# Side-chain requirements of a minibinder against a BrnT family toxin

A binder at this site on the BrnT family toxin from *Sessilibacter corallicola* faces a mixed chemical problem. It must pair with the backbone of an exposed strand and cover a neighboring helix, on a surface where charged and polar side chains lie among hydrophobic ones. All structures here are computed, and each mutation's effect is inferred from the predicted interface rather than measured.

Target sequence: MSVEDLEFEWDEDKNTVNIFKHGIDFWDAIYIWSDPIRQERYDIEHSNSNEDRWQTIGVSRFGVLMVVYTDKVNFEESDIRIISARKAESHEVKQYQTMTYSNGAML

Starting binder: DLMAILRALASPENIEQYVKIARENEDEIKAKAAAGEGLEVPINVDVNGVQRPVTLVFFKDNLVEIRLMVPVEKDGETVEGPMKVHMLLPQ

Here is the predicted structure of the unmutated complex.
């Protein structure tokens, strides 16, 4: 599913902190859901019996981002709740790039 | 080691396996896609000589999602957690 097919929500105070700390507005971060080769890893450290959190790595107009989200939304119409967003670190970019290489590109 | 697993998933040998499965199931993939779903195919992939279970989920337009358990650090210990990776298969 792409960004046009999903409804996003977040805490506006958390977005304000995220912009201050990381320079990333959640409005810009949601576009990684239009990246068909994004990677999602269960956030075992911050998940619990009441809430599953995921770490998503995908490309945006600002480069590769890491976005933490949950599908435990506060509003019935929402699909995804954004928790935090930042630029991916170099090891995360390398992880992302491993899956973008296909063996068929060598003609 | 996570990078070793990802590197193996994207190896030419494993990608050829995914392509073969997609071609053998082309009609089912189209039927699932018409229902807004992916075709789930559990397989084992070779990771440096060790067979590792994964579930392939084939979508339209050569998109495949690979679902697997990967090592993750929790409180100084290595445990397993679920991961989903996506790949555009070559034609």
């Amino acid at each position: 599913m792409s960004v046009e097919d999903l409804e996003f929500e977040w805490d506006e105070d958390k977005n304000t902190v995220n912009i201050f700390k990381h320079g990333i507005d959640f409005w810009d971060a949601i576009y990684i859901w239009s990246d068909p080769i994004r990677q999602e890893r269960y956030d075992i450290e911050h998940s619990n019996s009441n809430e599953d959190r995921w770490q998503t790595i995908g490309v945006s107009r600002f480069g590769v981002l890491m976005v933490v989200y949950t599908d435990k939304v506060n509003f019935e119409e929402s699909d995804i709740r954004i928790i935090s967003a930042r630029k991916a670190e170099s090891h995360e970019v390398k992880q992302y790039q491993t899956m973008t290489y296909s063996n068929g590109a060598m003609l | 080691d996570l990078m070793a697993i990802l590197r193996a998933l994207a190896s030419p040998e494993n990608i050829e396996q995914y392509v073969k499965i997609a071609r053998e199931n082309e009609d089912e993939i189209k039927a699932k896609a018409a229902a807004g779903e992916g075709l789930e195919v559990p397989i084992n992939v070779d990771v440096n000589g060790v067979q590792r279970p994964v579930t392939l989920v084939f979508f339209k337009d050569n998109l495949v999602e690979i679902r697997l358990m990967v090592p993750v650090e929790k409180d100084g210990e290595t445990v397993e957690g679920p991961m989903k990776v996506h790949m555009l298969l070559p034609q």

In the 91-residue starting binder, helix 1 rests on target K94, Q95, T98 and M99. Strand 4 runs along target residues 37 to 42, and strand 3 reaches target P36 and I44. Every mutation is in the binder, and each variant is compared with the parent sequence, the best design up to that point.

## Strands 3 and 4

V72->A, in strand 3, is predicted to stabilize the complex. Valine only grazes target I44, and alanine grazes both I44 and R41. Binder P71 gains a backbone hydrogen bond to target R41, and binder L88 packs against target L107. Removing the branched side chain may let the strand settle closer. This variant becomes the parent sequence.

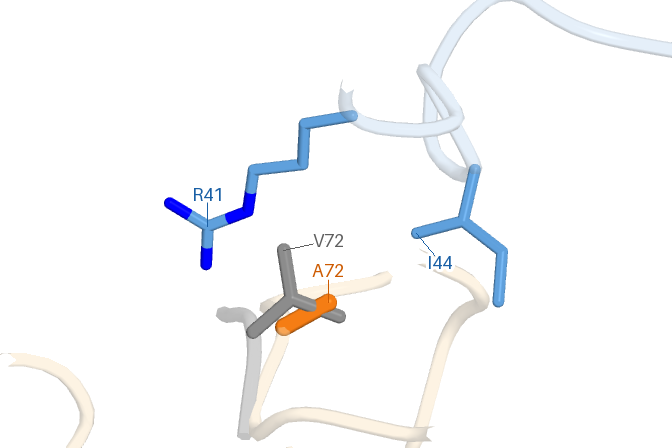
V72->A beside target R41 and I44, with the old side chain in gray, the new one in orange and target residues in blue. Each close-up shows one of several predicted models, with close polar atoms joined by dashes; the text follows the consensus of the predictions, so the two can differ.

Together, M83->D and H86->F in strand 4 are predicted to destabilize the complex severely. In the parent, M83 packs against target Q39 and R41, while H86 packs against I37 and hydrogen-bonds to the R38 backbone. The variant has no reliable binding mode. Aspartate gives up a long nonpolar surface and phenylalanine lacks a polar ring, so either could be responsible.

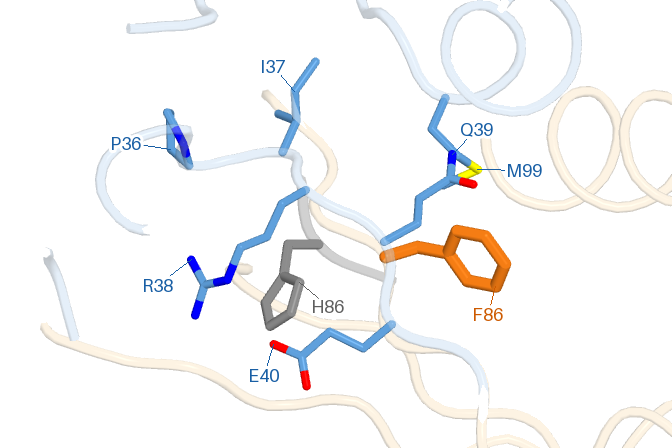
H86->F, laid onto the earlier design's pose, with target P36 to E40 and M99.

## Helix 1 and its surroundings

M3->I with S11->Q is predicted to stabilize the complex. In helix 1, position 3 shifts from target K94 and Q95 to Q95 and T98, while loop position 11 makes no lasting contact either way. Binder H86 gains backbone pairing with target R38, and K84 packs against target W54, although V85 and L88 lose some packing. The compact isoleucine may seat the helix better, but its contribution is not isolated. Both mutations are carried forward.

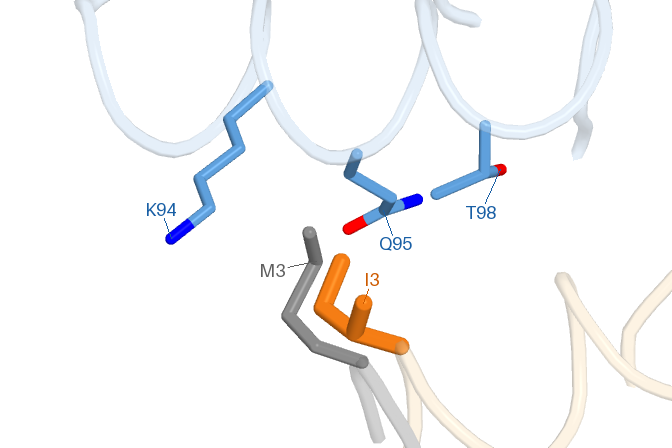
M3->I with target K94, Q95 and T98.

A10->Q, also in helix 1, leaves predicted stability essentially unchanged. Alanine packs against target M99 and S102, whereas glutamine keeps M99 and hydrogen-bonds to the T98 backbone. A salt bridge forms between binder K60 and target D5, but binder L6 and R7 lose helix contacts. Gains and losses appear to cancel, and A10 stays.

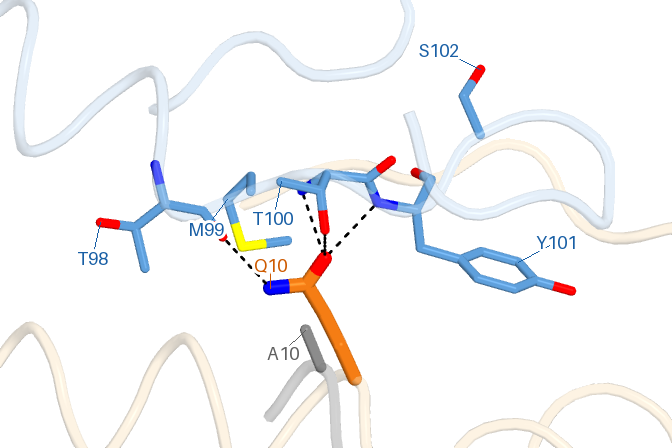
A10->Q with target T98 to S102.

A large predicted destabilization follows from L6->E. Leucine packs against target Q95 and T98, while glutamate lies against M99, and binder I3, R7 and A10 all lose contacts with the target helix. Placing a carboxylate between the helices probably costs hydration and disturbs their fit. The mutation is discarded.

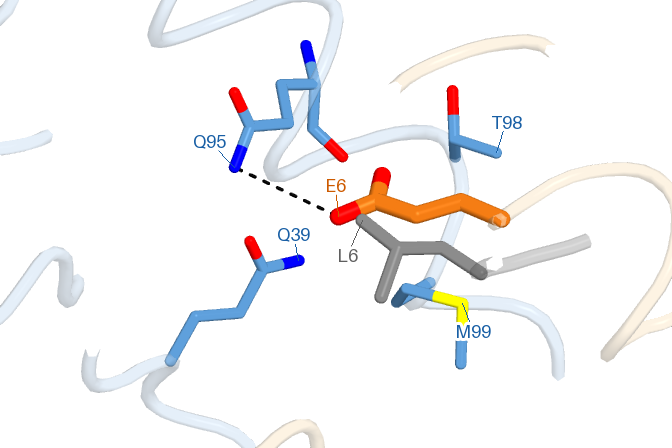
L6->E with target Q39, Q95, T98 and M99.

The combination of I3->T and V85->Y is also predicted to be strongly destabilizing. Threonine merely brushes target T98, where isoleucine packed against both Q95 and T98. In strand 4, tyrosine keeps valine's contact with target M99, but binder L6 and A10 lose their helix packing. The more polar threonine may hold poorly, or the large ring may wedge the helices apart.

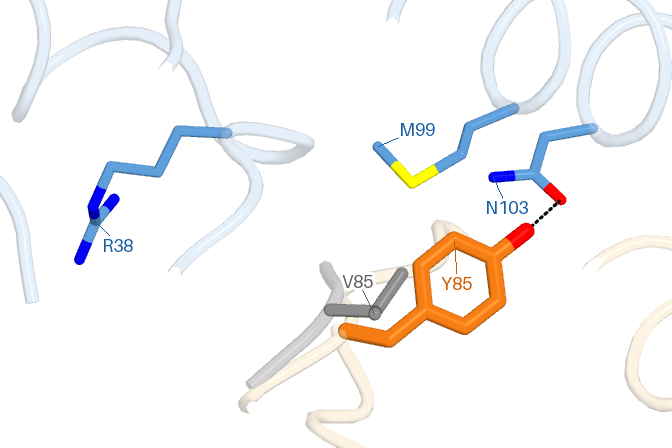
V85->Y with target R38, M99 and N103.

L2->P is predicted to destabilize the complex. Position 2 moves from target Q95 to R41, and binder A10 loses target M99, although V85 regains target Q39. Proline has a shorter reach and a constrained backbone, which may alter how the start of helix 1 sits. Leucine is retained.

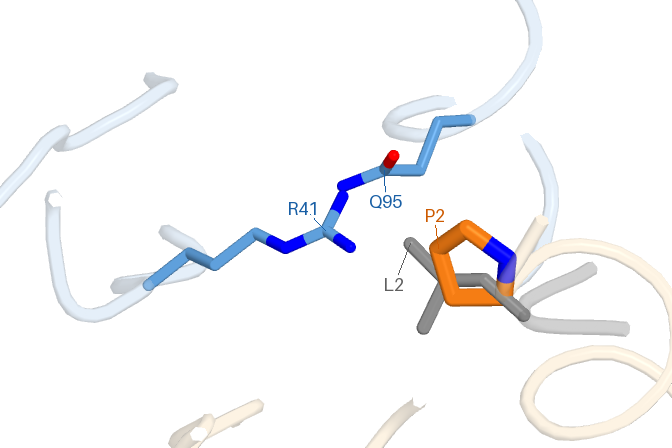
L2->P with target R41 and Q95.

## Strand 3 and the contacts around target M99

K74->I with V85->D is predicted to destabilize the complex greatly, and no dependable pose emerges. In the parent, K74 in strand 3 packs against target I44, and V85 against target M99. An aspartate facing methionine is a plausible cause, but the two mutations cannot be separated.

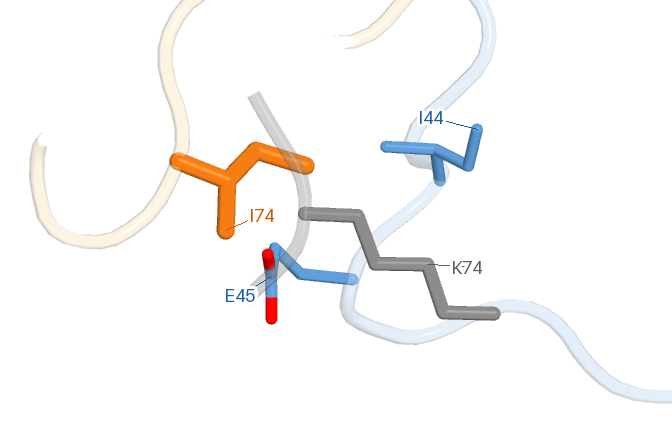
K74->I, laid onto the earlier design's pose, with target I44 and E45.

For A10->H, the prediction is a less stable complex. Histidine keeps target M99 but loses S102, and binder V85 loses its own M99 contact. Binder M87 gains backbone pairing with target P36, while binder E65 approaches the like-charged target E40. Since glutamine is tolerated here, the rigid ring may matter more than size alone.

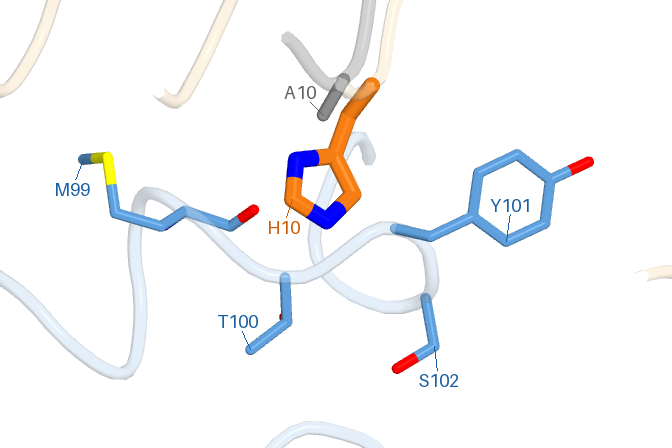
A10->H with target M99 to S102.

P71->M, in strand 3, is predicted to destabilize the complex. The backbone hydrogen bond to target R41 survives, and binder V79 and V85 gain packing against target I44 and Q39, so the contacts do not explain the result. Proline may help by fixing the local backbone shape, and it is kept.

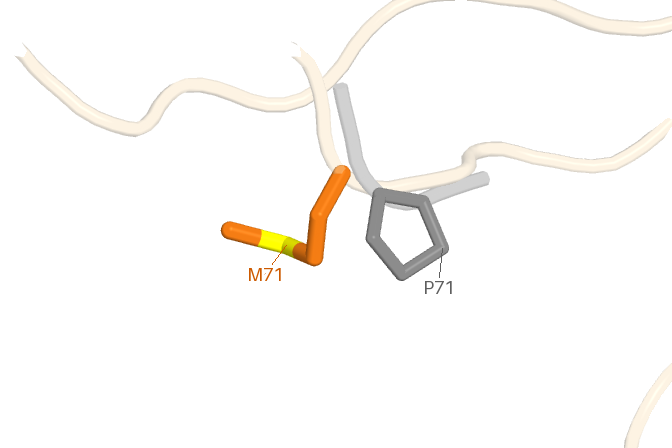
P71->M, with no target residue close enough to be drawn.

A72->Q has no appreciable effect on predicted stability. Where alanine only grazes target R41 and I44, glutamine packs against both and hydrogen-bonds to the Y42 backbone. Binder P71, however, loses its bond to target R41. The position evidently accepts a longer side chain, perhaps by trading one hydrogen bond for another. Alanine remains.

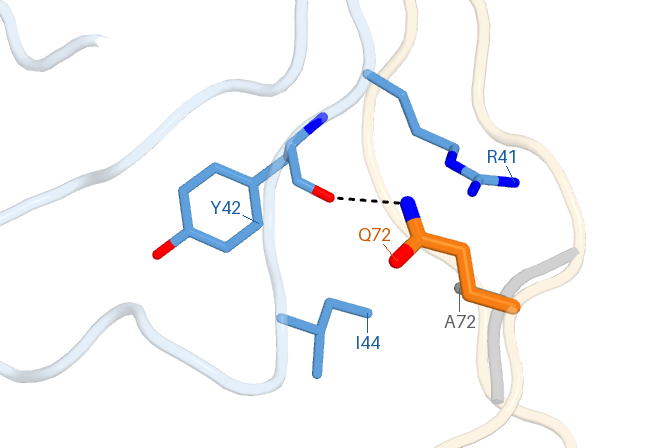
A72->Q with target R41, Y42 and I44.

## The sheet and its adjoining helix

F59->Q together with L88->Q is predicted to stabilize the complex. In strand 2, phenylalanine has no persistent target contact, whereas glutamine hydrogen-bonds to the backbone of target M1. In strand 4, packing against target P36 gives way to light contact with P36 and N103. Binder K60 forms a salt bridge with target D5, and H86 trades one hydrogen bond to the target R38 backbone for one to E40. These gains come despite binder L6 losing target T98 and E65 nearing target E40. Polar groups may suit these edges, though neither mutation can be credited alone. The pair enters the parent sequence.

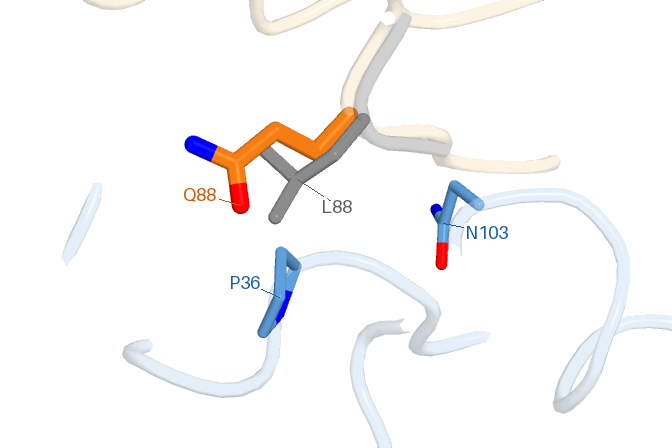
L88->Q with target P36 and N103.

L6->A with M83->S is predicted to cause a major loss of stability. Position 6 moves from target Q95 to M99, and serine only skims target E40, R41 and W54, in place of methionine's packing against Q39 and R41. Binder L2, A10 and P71 also lose contacts. Shortening both side chains probably leaves the interface underfilled.

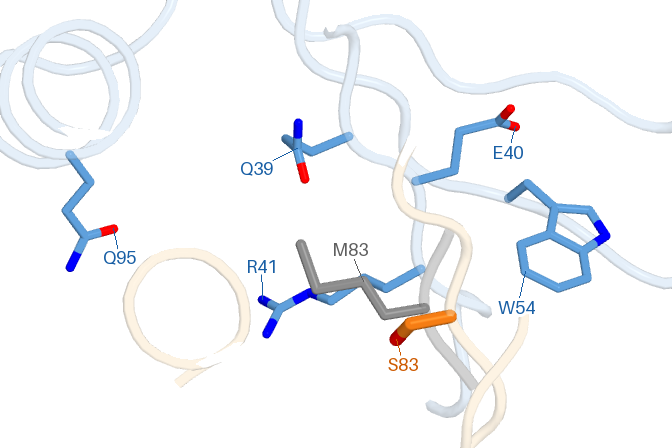
M83->S with target Q39, E40, R41, W54 and Q95.

With I3->L and H86->R, predicted stability is about the same. Leucine packs against target K94 instead of Q95 and T98. Arginine keeps histidine's packing against target I37 and R38, adds P36 and forms a salt bridge with E40, but it also lies near the positive R38. Binder A10, Q59 and K60 lose contacts, while L6 and V85 gain some. The effects may offset each other, and neither mutation is kept.

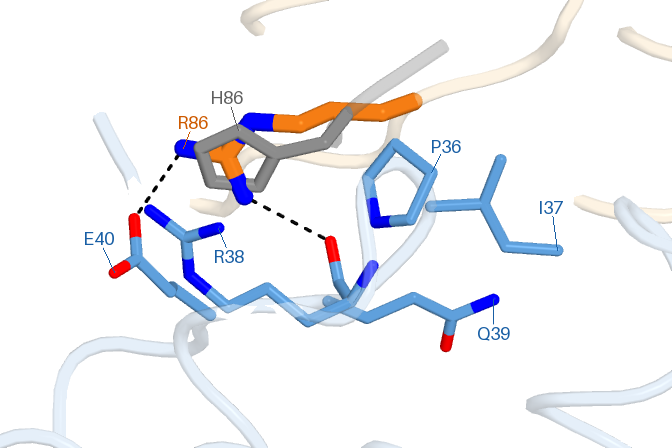
H86->R with target P36 to E40.

## The interface periphery and strand pairing

L2->F plus K74->L is predicted to destabilize the complex. Phenylalanine contacts target R41 and Q95, as leucine does in the current parent. Position 74 keeps target I44 and adds E45, but binder D75 loses its backbone hydrogen bond to E45, along with its like-charge proximity to that residue. The lost bond, or the removal of a positive charge near glutamate, may contribute, although an effect of F2 is not excluded.

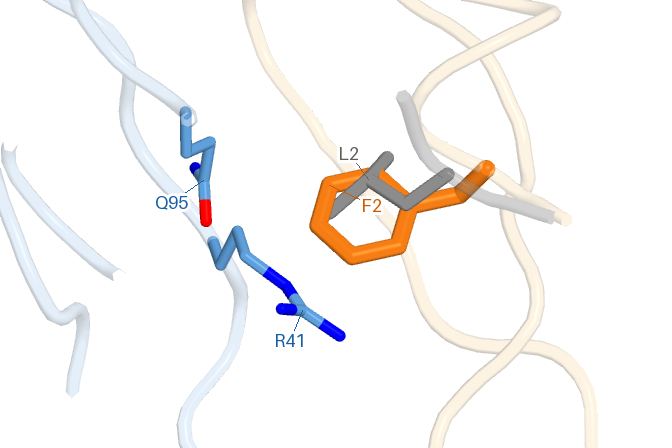
L2->F with target R41 and Q95.

L63->H, in strand 3, is predicted to be neutral and is not adopted. Both side chains pack against target P36, suggesting that a ring serves as well as an aliphatic group. Binder Q59 loses its bond to target M1 without evident cost.

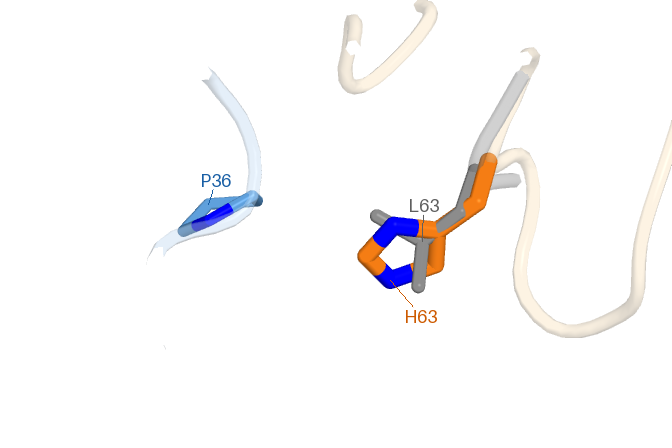
L63->H with target P36.

Q59->D likewise makes little difference to predicted stability. Aspartate preserves the hydrogen bond to the backbone of target M1, so this edge appears to accept either an amide or a carboxylate. Glutamine stays.

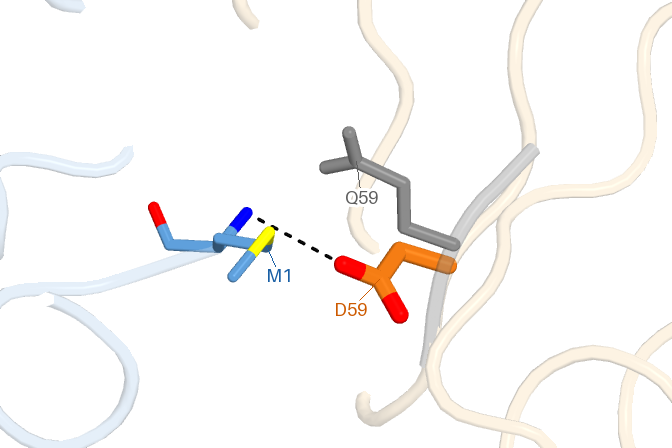
Q59->D with target M1.

I15->V with P71->S is predicted to destabilize the complex. In helix 2, position 15 loses a marginal contact with target S102. Serine keeps the backbone bond to target R41, but binder Q59 and D75 lose their bonds to target M1 and E45. The result fits a shape-setting role for proline, though V15 may contribute.

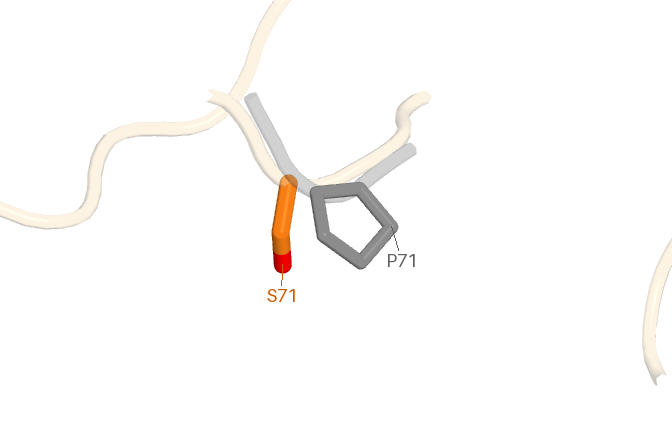
P71->S, with no target residue close enough to be drawn.

L2->W with H86->D is predicted to destabilize the complex sharply, leaving no credible pose. In the parent, L2 packs against target R41 and Q95, while H86 contacts I37, R38 and E40. Tryptophan may be too bulky, and aspartate would put a negative charge near target E40. Neither explanation is tested alone.

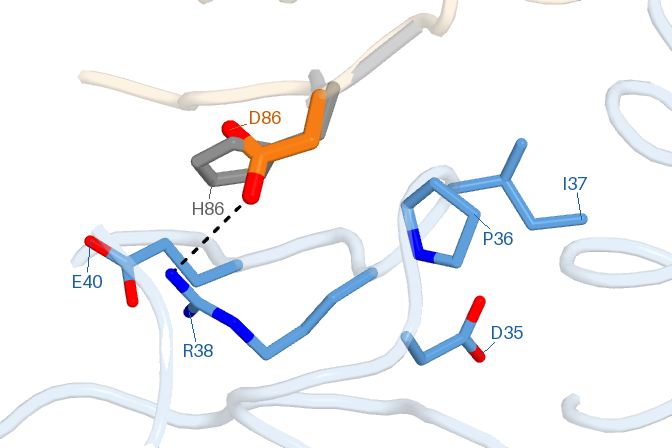
H86->D with target D35, P36, I37, R38 and E40.

## The complete interface

The best design carries M3->I, S11->Q, F59->Q, V72->A and L88->Q. Its modelled interface is confident, and the complex is predicted to be far more stable than that of the starting binder.

Final binder: DLIAILRALAQPENIEQYVKIARENEDEIKAKAAAGEGLEVPINVDVNGVQRPVTLVFQKDNLVEIRLMVPAEKDGETVEGPMKVHMQLPQ

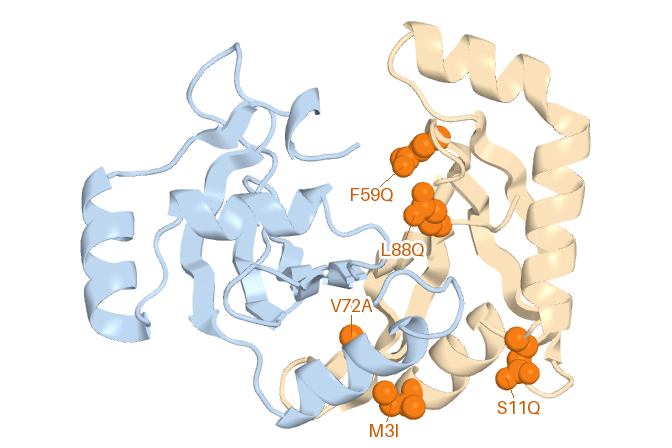
The whole final complex, with the target in pale blue, the binder in pale orange and the side chains that differ from the start as orange spheres.

The predictions favor a binder that pairs with the target strand and packs a helix alongside it. Binder P82, K84, H86 and M87 form backbone hydrogen bonds with target Y42, E40, R38 and P36, respectively. Medium-sized nonpolar side chains at binder positions 2, 3, 6, 83 and 85 cover target Q39, R41, Q95, T98 and M99. Position 86 appears to suit a hydrogen-bond donor facing target E40, either histidine or arginine. Proline is favored at 71, and alanine or glutamine at 10 and 72. Polar residues fit at 59 and 88, and position 63 accepts leucine or histidine.

The clearest change to avoid is a negative charge at position 6. Proline at 2, histidine at 10 and methionine at 71 are also disfavored individually. Evidence from paired mutations argues, less directly, against aspartate at 83, 85 or 86, aromatic bulk at 2 or 85, replacing K74 with an aliphatic residue, and shrinking the side chains at 3, 6 and 83.